The target is vertebrate cellular retinoic acid-binding protein 1.

Target sequence: MVDAFCATWKLVDSHNFDDYMKALGVGFTTRQVGNVTKPTVVIGQDGDKVVVKTLSTFRNTEISSKLGEEFDETTPDDRHVKSTFTMEGDKFVQVQKWDGKETKFVRELKDGKMVMVSLEYRHR

Starting nanobody, numbered sequentially along the chain: QVQLQESGGGLVQAGGSLRLSCVASGRTFSDSLTVWFRQAPGKERKFVAAIKRGKTEYAESVKGRFTISRDNAKNTVHLQMNSLKPEDTAVYYCHSSPGPYGPEYWGKGTQVTVSS

Folding the sequences together gives this model.
């Protein structure tokens, strides 16, 4: 259940984040600054909604939605996307869709840490 | 066309101070992410400091010694460099971008040389 993810999470490692940002087309300077920034992610619940806050030096964001319900999101990198939260087994999944593109954020718990993995699909 | 021009570099003894300036023409800094990078000969370009809307980040190697600031009236970003060390010797580049997908603007660089 998503309640296992409800906590305050501090970034400790970001191995594939630069490659993810490159795949999105994010510019060099923004990527370099993003790599040195150590955001805090706060996940909680407000009734039947899951709330995800990202707190960082240059940008704070907050998103909130029911599982399975599509919502509008302006991402930290200024994309305007349609997002959906779901649970796939014990993984907390977010799918973002914009301009015929799609990316999937997978959050999972390993060894007392939250690990985020993202996949990008390019439609033909 | 936006152009960035760095100034304030030079030769200084270890322990000394320099103040770098980056002046933008054709665009204001007010909402742009502005970053100082430095590049020593034969090395990769390295992040030094960044500023956006009064918020700052620093490379660990310069934290406590360098201060980045913005003067909106002069459309200028400064890098105050104190307690300079020989390892700070590099060409310092100013870089600015209005957003993650926006255009990337670079200055030509200014040389900083710190003698022992």
């Amino acid at each position: 259940m998503v309640d296992a993810f409800c906590a305050t999470w501090k970034l400790v490692d970001s191995h594939n984040f630069d490659d993810y940002m490159k795949a999105l087309g994010v510019g060099f300077t923004t990527r370099q600054v993003g790599n040195v920034t150590k955001p805090t992610v706060v996940i909680g619940q407000d009734g039947d909604k899951v709330v995800v806050k990202t707190l960082s030096t240059f940008r704070n964001t907050e998103i909130s939605s029911k599982l399975g319900e599509e919502f509008d999101e302006t991402t930290p990198d200024d994309r305007h996307v349609k997002s959906t939260f779901t649970m796939e087994g014990d993984k907390f999944v977010q799918v973002q869709k914009w301009d015929g593109k799609e990316t999937k954020f997978v959050r999972e718990l390993k060894d007392g840490k939250m690990v985020m993995v993202s996949l990008e699909y390019r439609h033909r | 066309q936006v152009q960035l021009q760095e100034s304030g570099g030079g030769l200084v003894q270890a322990g000394g101070s320099l103040r770098l300036s980056c002046v933008a023409s054709g665009r204001t800094f007010s909402d742009s992410l502005t970053v100082w990078f430095r590049q020593a000969p034969g090395k990769e370009r390295k992040f030094v400091a960044a500023i956006k809307r009064g918020k700052t980040e620093y490379a660990e190697s310069v934290k406590g010694r360098f201060t980045i600031s913005r003067d909106n009236a002069k459309n200028t970003v400064h890098l105050q460099m104190n307690s300079l060390k020989p390892e700070d010797t590099a060409v310092y580049y100013c870089h600015s971008s209005p957003g993650p997908y926006g255009p990337e603007y670079w200055g030509k660089g200014t040389q900083v040389t710190v003698s022992s």

All structures and outcomes here come from computer prediction, and none has been tested experimentally.

What happens when the nanobody takes E to G at position 57 (CDR2) and Y to F at position 101 (CDR3)? Its E57 hydrogen-bonds to target T57 and rests against F58. Its Y101 lies against target G25, V26, D77 and R79, hydrogen-bonding to D77.

Result: The mutant scores far below the starting design, which remains the baseline, and no reliable complex emerges. Both substitutions remove hydrogen-bonding groups, so either could be responsible.

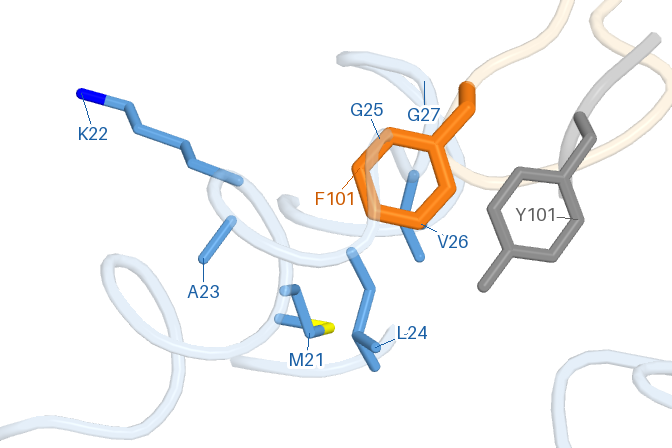
Y to F at position 101, overlaid on the earlier pose near target M21 through G27, with old side chains gray, new ones orange and the target blue. Here and below, any dashes link polar atoms that lie close in one sampled model; the discussion ignores those that don't recur across predictions.

How does the binder respond to V to Y at position 35 (CDR1) and I to W at position 51 (CDR2)? V35 sits against T29 in a target helix, and I51 only grazes target F58.

Result: The pair is predicted to be severely damaging, leaving the binding mode uncertain. Two large rings may crowd the interface or disturb the nanobody's fold.

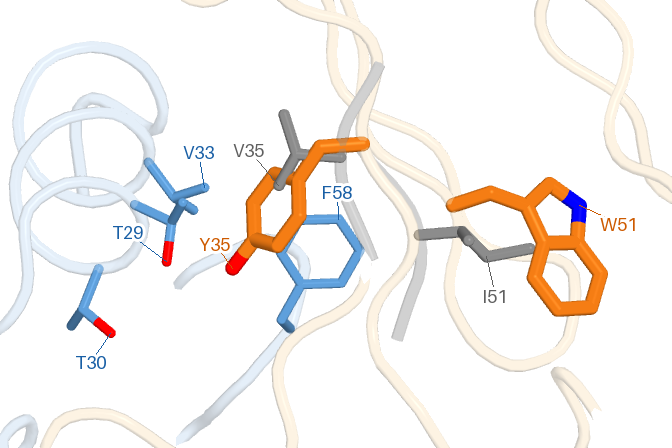
V to Y at position 35 and I to W at position 51, with target T29, T30, V33 and F58.

What about T to N at position 56 (CDR2) with P to D at position 100 (CDR3)? Binder T56 brushes target T57 and F58. Binder P100 nestles against target T30, D77 and D78 and shares a backbone hydrogen bond with G27.

Result: The substitutions are predicted to be tolerated, with no clear gain, so the baseline stands. N56 keeps the same light touch, D100 has no lasting contact, and binder Y101 loses target G25, V26 and its bond to D77. The contacts do not explain why this costs so little.

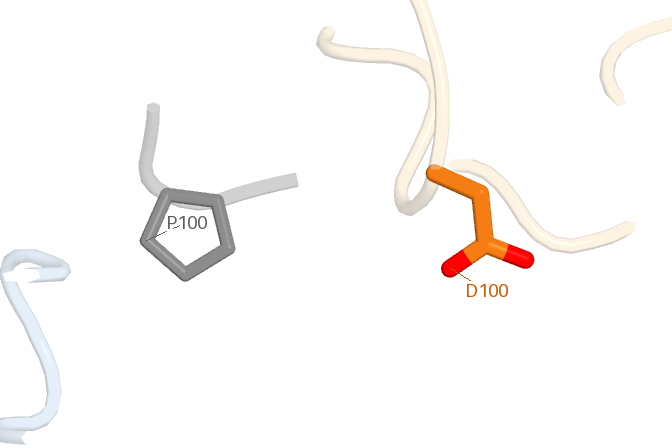
P to D at position 100, with the old binder overlaid on the new pose.

How does CDR3 take G to A at position 99 and E to G at position 104? G99 skims target T30, while E104 lies against target G27 and hydrogen-bonds to T29 and the F28 backbone.

Result: This mutant scores about level with the baseline and is not adopted. Neither new residue holds the target, and binder P100 loses several contacts. Binder Y101 picks up target T30 and P76, so a rearranged loop may compensate.

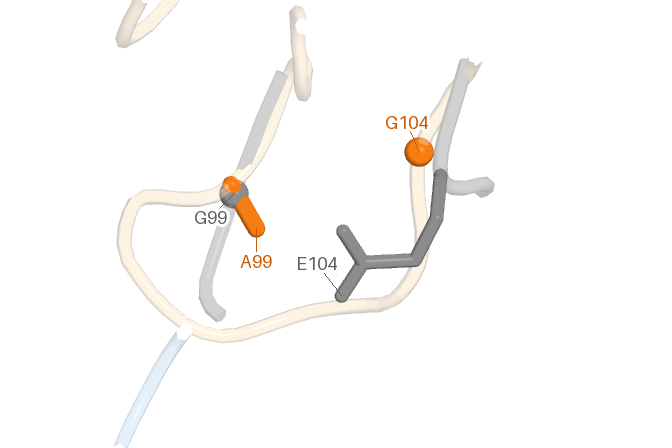
E to G at position 104 and G to A at position 99, with the old binder overlaid on the new pose.

What follows from A to T at position 50 (CDR2) and Y to W at position 101? Binder A50 touches target F58, and Y101 spans the target loops carrying V26 and D77.

Result: The mutant falls far below the baseline, without a dependable placement on the target. Tryptophan lacks tyrosine's hydroxyl and threonine needs more room than alanine, but their effects cannot be separated.

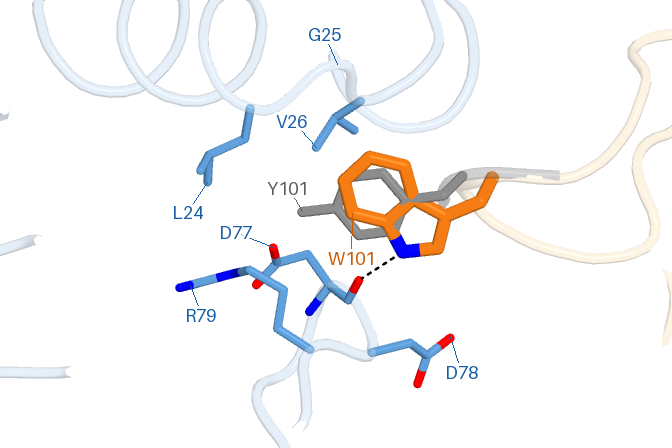
Y to W at position 101, with target L24 through V26 and D77 through R79.

Suppose the binder takes E to Y at position 57 and E to Q at position 104: what then? The first glutamate hydrogen-bonds to target T57, the second to target F28 and T29.

Result: Heavy damage is predicted, and the complex is poorly defined. Since glycine at 104 is tolerated in an earlier mutant, suspicion leans toward position 57, though neither substitution is tested alone.

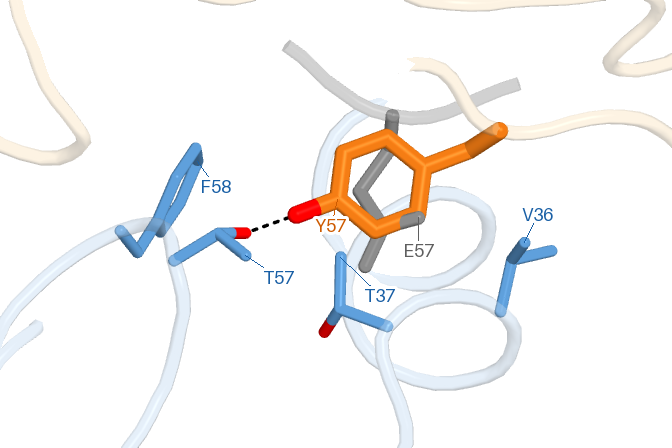
E to Y at position 57, with target V36, T37, T57 and F58.

Where do V to W at position 35 and I to M at position 51 leave the binder? V35 contacts target T29, and I51 is marginally in reach of target F58.

Result: The mutant scores below the baseline. W35 stretches along target T29, Q32, V33 and V36, while M51 stays peripheral and binder L33 loses target V33. The ring may displace existing packing, a reminder that more contact need not mean a better fit.

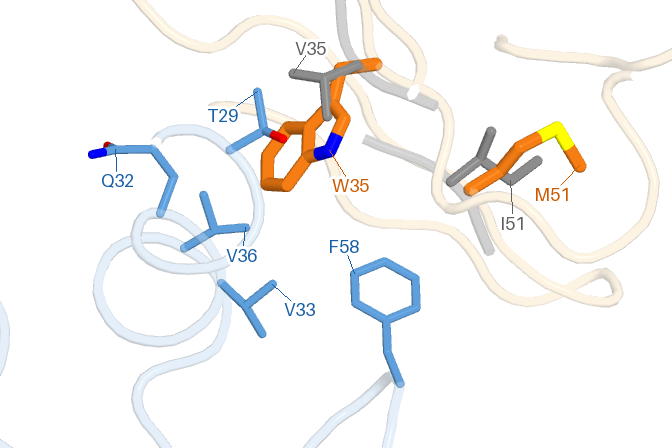
V to W at position 35 and I to M at position 51, with target T29, Q32, V33, V36 and F58.

What comes of K to R at position 55 (CDR2) and Y to R at position 101? Binder K55 leans on target T57 and F58, and Y101 hydrogen-bonds to target D77 beside R79.

Result: The pair is predicted to be advantageous and becomes the baseline. R55 keeps the lysine's partners. R101 forms a salt bridge with target D77 and hydrogen-bonds to the L24 and D77 backbones. These bonds plausibly outweigh the like charge of nearby target R79, although R55 may also contribute.

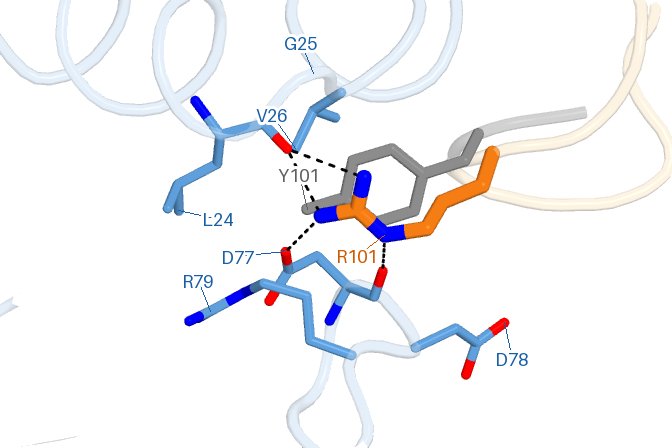
Y to R at position 101, with target L24 through V26 and D77 through R79.

How does this baseline handle K to Y at position 52 (CDR2) and S to Y at position 97 (CDR3)? K52 rests on target F58, and S97 just reaches target T29.

Result: The substitutions are predicted to be damaging. Y52 still meets F58, and Y97 presses on T29 and T30, hydrogen-bonding to the latter. However, binder P100 loses target T30 and binder E104 loses its packing on target G27, suggesting that the ring at 97 nudges CDR3 aside.

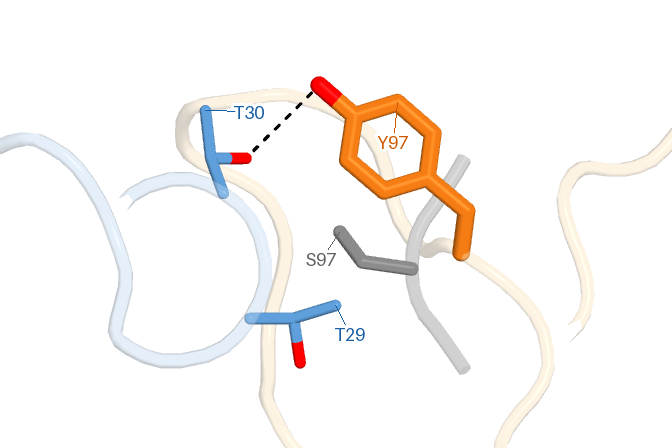
S to Y at position 97, with target T29 and T30.

What is the effect in CDR3 of H to F at position 95 and P to T at position 100? H95 touches target F28 and hydrogen-bonds to T29, while P100 bonds to the target G27 backbone.

Result: The mutant scores well below the baseline. F95 touches only T29, and T100 trades the G27 bond for one to D78. Binder E104 also loses its bond to target F28. The hold on the start of the helix seems to loosen, perhaps through position 95, since replacing P100 is tolerated in an earlier mutant.

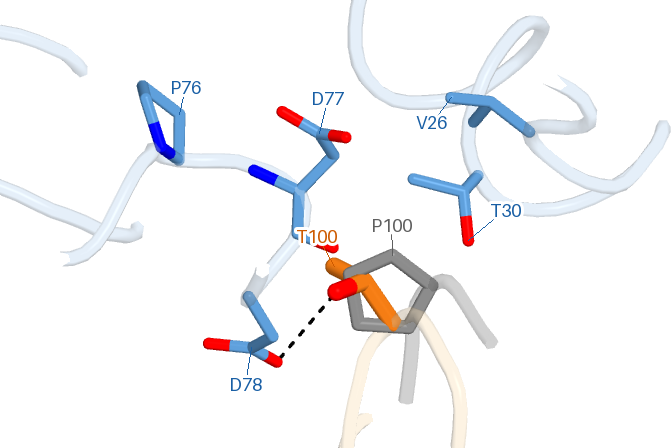
P to T at position 100, with target V26, T30 and P76 through D78.

How would A to H at position 50 and P to F at position 100 fare? Binder A50 abuts target F58, and P100 fits against target T30, D77 and D78.

Result: The prediction is strongly damaging, with no trustworthy arrangement of the two proteins. Both side chains grow considerably, so crowding at either site is plausible.

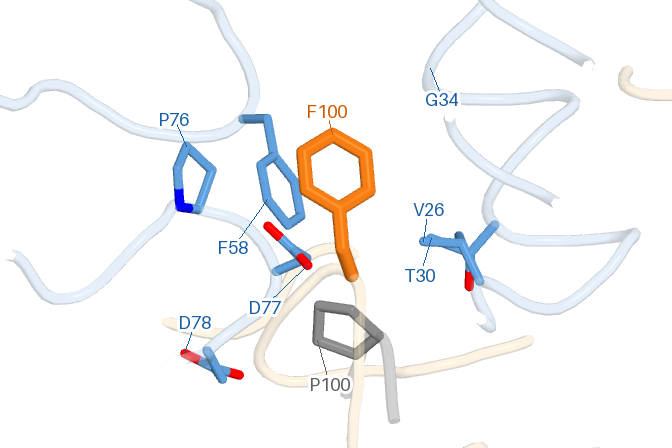
P to F at position 100, with target V26, T30, G34, F58 and P76 through D78.

What do S to D at position 32 (CDR1) and K to L at position 52 bring? Binder S32 has no consistent partner on the target, and K52 lies on target F58.

Result: This mutant scores above the baseline and replaces it. D32 remains unengaged, while L52 keeps the F58 contact. Leucine may suit that ring by being uncharged and more compact than tyrosine, though an indirect effect of D32 remains possible.

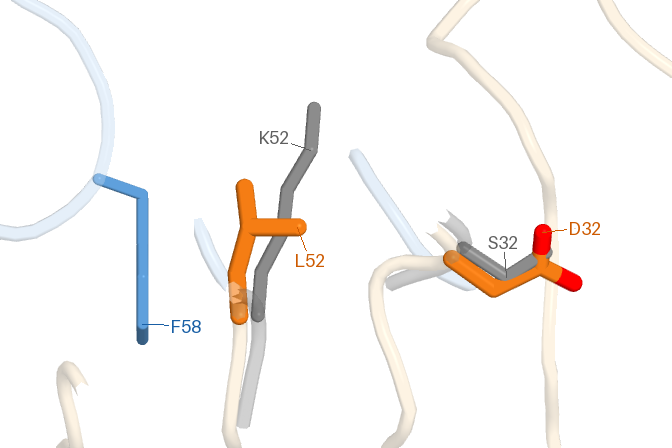
K to L at position 52 and S to D at position 32, with target F58.

What if CDR3 receives S to W at position 96 and G to D at position 99? These residues only brush target T29 and T30, respectively.

Result: A large loss puts the mutant below the baseline. Neither new side chain engages steadily, and binder L33 loses target T29 and V33, despite added contacts from the framework. Tryptophan may distort the loop, or aspartate may be repelled by target D78.

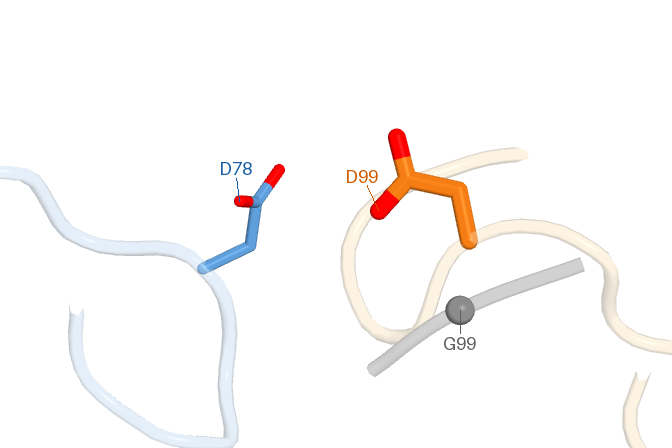
G to D at position 99, with target D78.

How does the baseline take A to W at position 50 alongside P to F at position 100? Binder A50 meets target F58, and P100 sits between target T30 and the D77 loop.

Result: The pair is predicted to be highly damaging, and no convincing complex forms. Every enlargement at 50 accompanies a steep drop, hinting at limited room, but each comes with a second substitution.

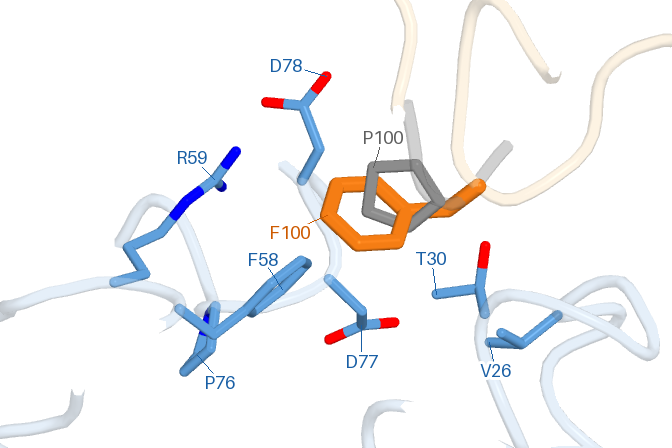
P to F at position 100, with target V26, T30, F58, R59 and P76 through D78.

What results from G to R at position 99 and E to K at position 104? Binder G99 grazes target T30, and E104 hydrogen-bonds to the target F28 and T29 backbones and the T29 side chain.

Result: The mutant scores below the baseline. R99 only skims target D78, and K104 makes none of those bonds. The exposed backbone amides at the start of a helix favor negative charge, so lysine may be less welcome there than a neutral glycine.

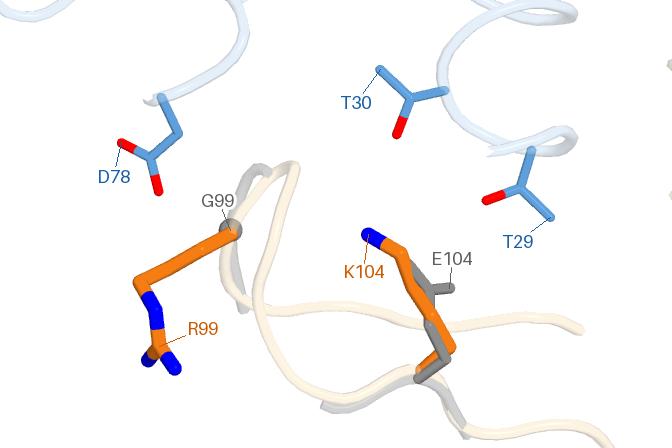
E to K at position 104 and G to R at position 99 near target T29, T30 and D78, with the old binder overlaid on the new pose.

How do L to Y at position 33 (CDR1) and R to S at position 101 play out? Binder L33 covers target T29 and V33, and R101 pairs with target D77.

Result: Substantial damage is predicted. Y33 exchanges T29 for F58, S101 reaches only D78, and binder P100 loses its bond to target G27. The missing salt bridge is a likely cause, though the larger residue at 33 may share the blame.

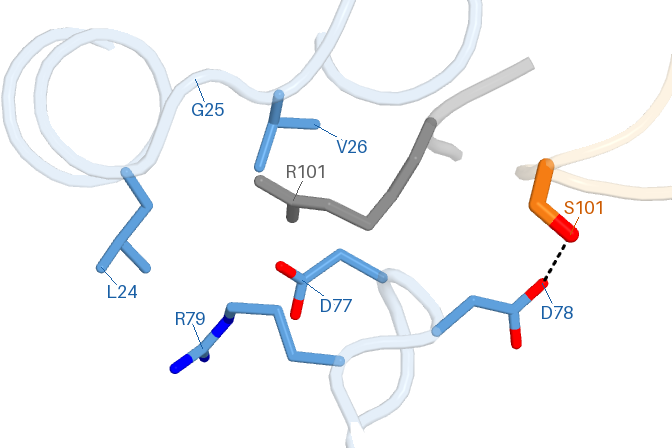
R to S at position 101, with target L24 through V26 and D77 through R79.

The best design scores far above the start, and its predicted interface carries moderate confidence. It retains four substitutions: S to D at position 32, K to L at position 52, K to R at position 55 and Y to R at position 101.

Final sequence: QVQLQESGGGLVQAGGSLRLSCVASGRTFSDDLTVWFRQAPGKERKFVAAILRGRTEYAESVKGRFTISRDNAKNTVHLQMNSLKPEDTAVYYCHSSPGPRGPEYWGKGTQVTVSS

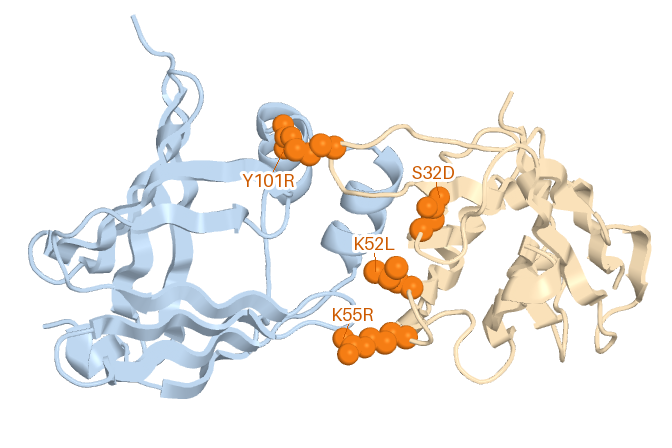
The final complex, with the target pale blue, the binder pale orange and the substituted side chains as orange spheres.

What, then, does this target want from a binder? Around target T57 and F58, the predictions favor a small A50, an aliphatic L52, a long R55 and a hydrogen-bonding E57. Along the target helix from F28 to V36, they favor modest hydrophobic side chains at binder positions 33 and 35, supported by H95 and framework F37 and F47. At target D77, they favor the long, positive R101, which also reaches the L24 backbone. Binder P100 and E104 hold the start of the helix, although each can be replaced in one mutant without clear cost.

The predictions disfavor mutants with bulky rings at binder positions 33, 35, 50, 96, 97 or 100, loss of E57, or positive charge at 104. Because every substitution is tested in a pair, these preferences for individual positions remain inferences.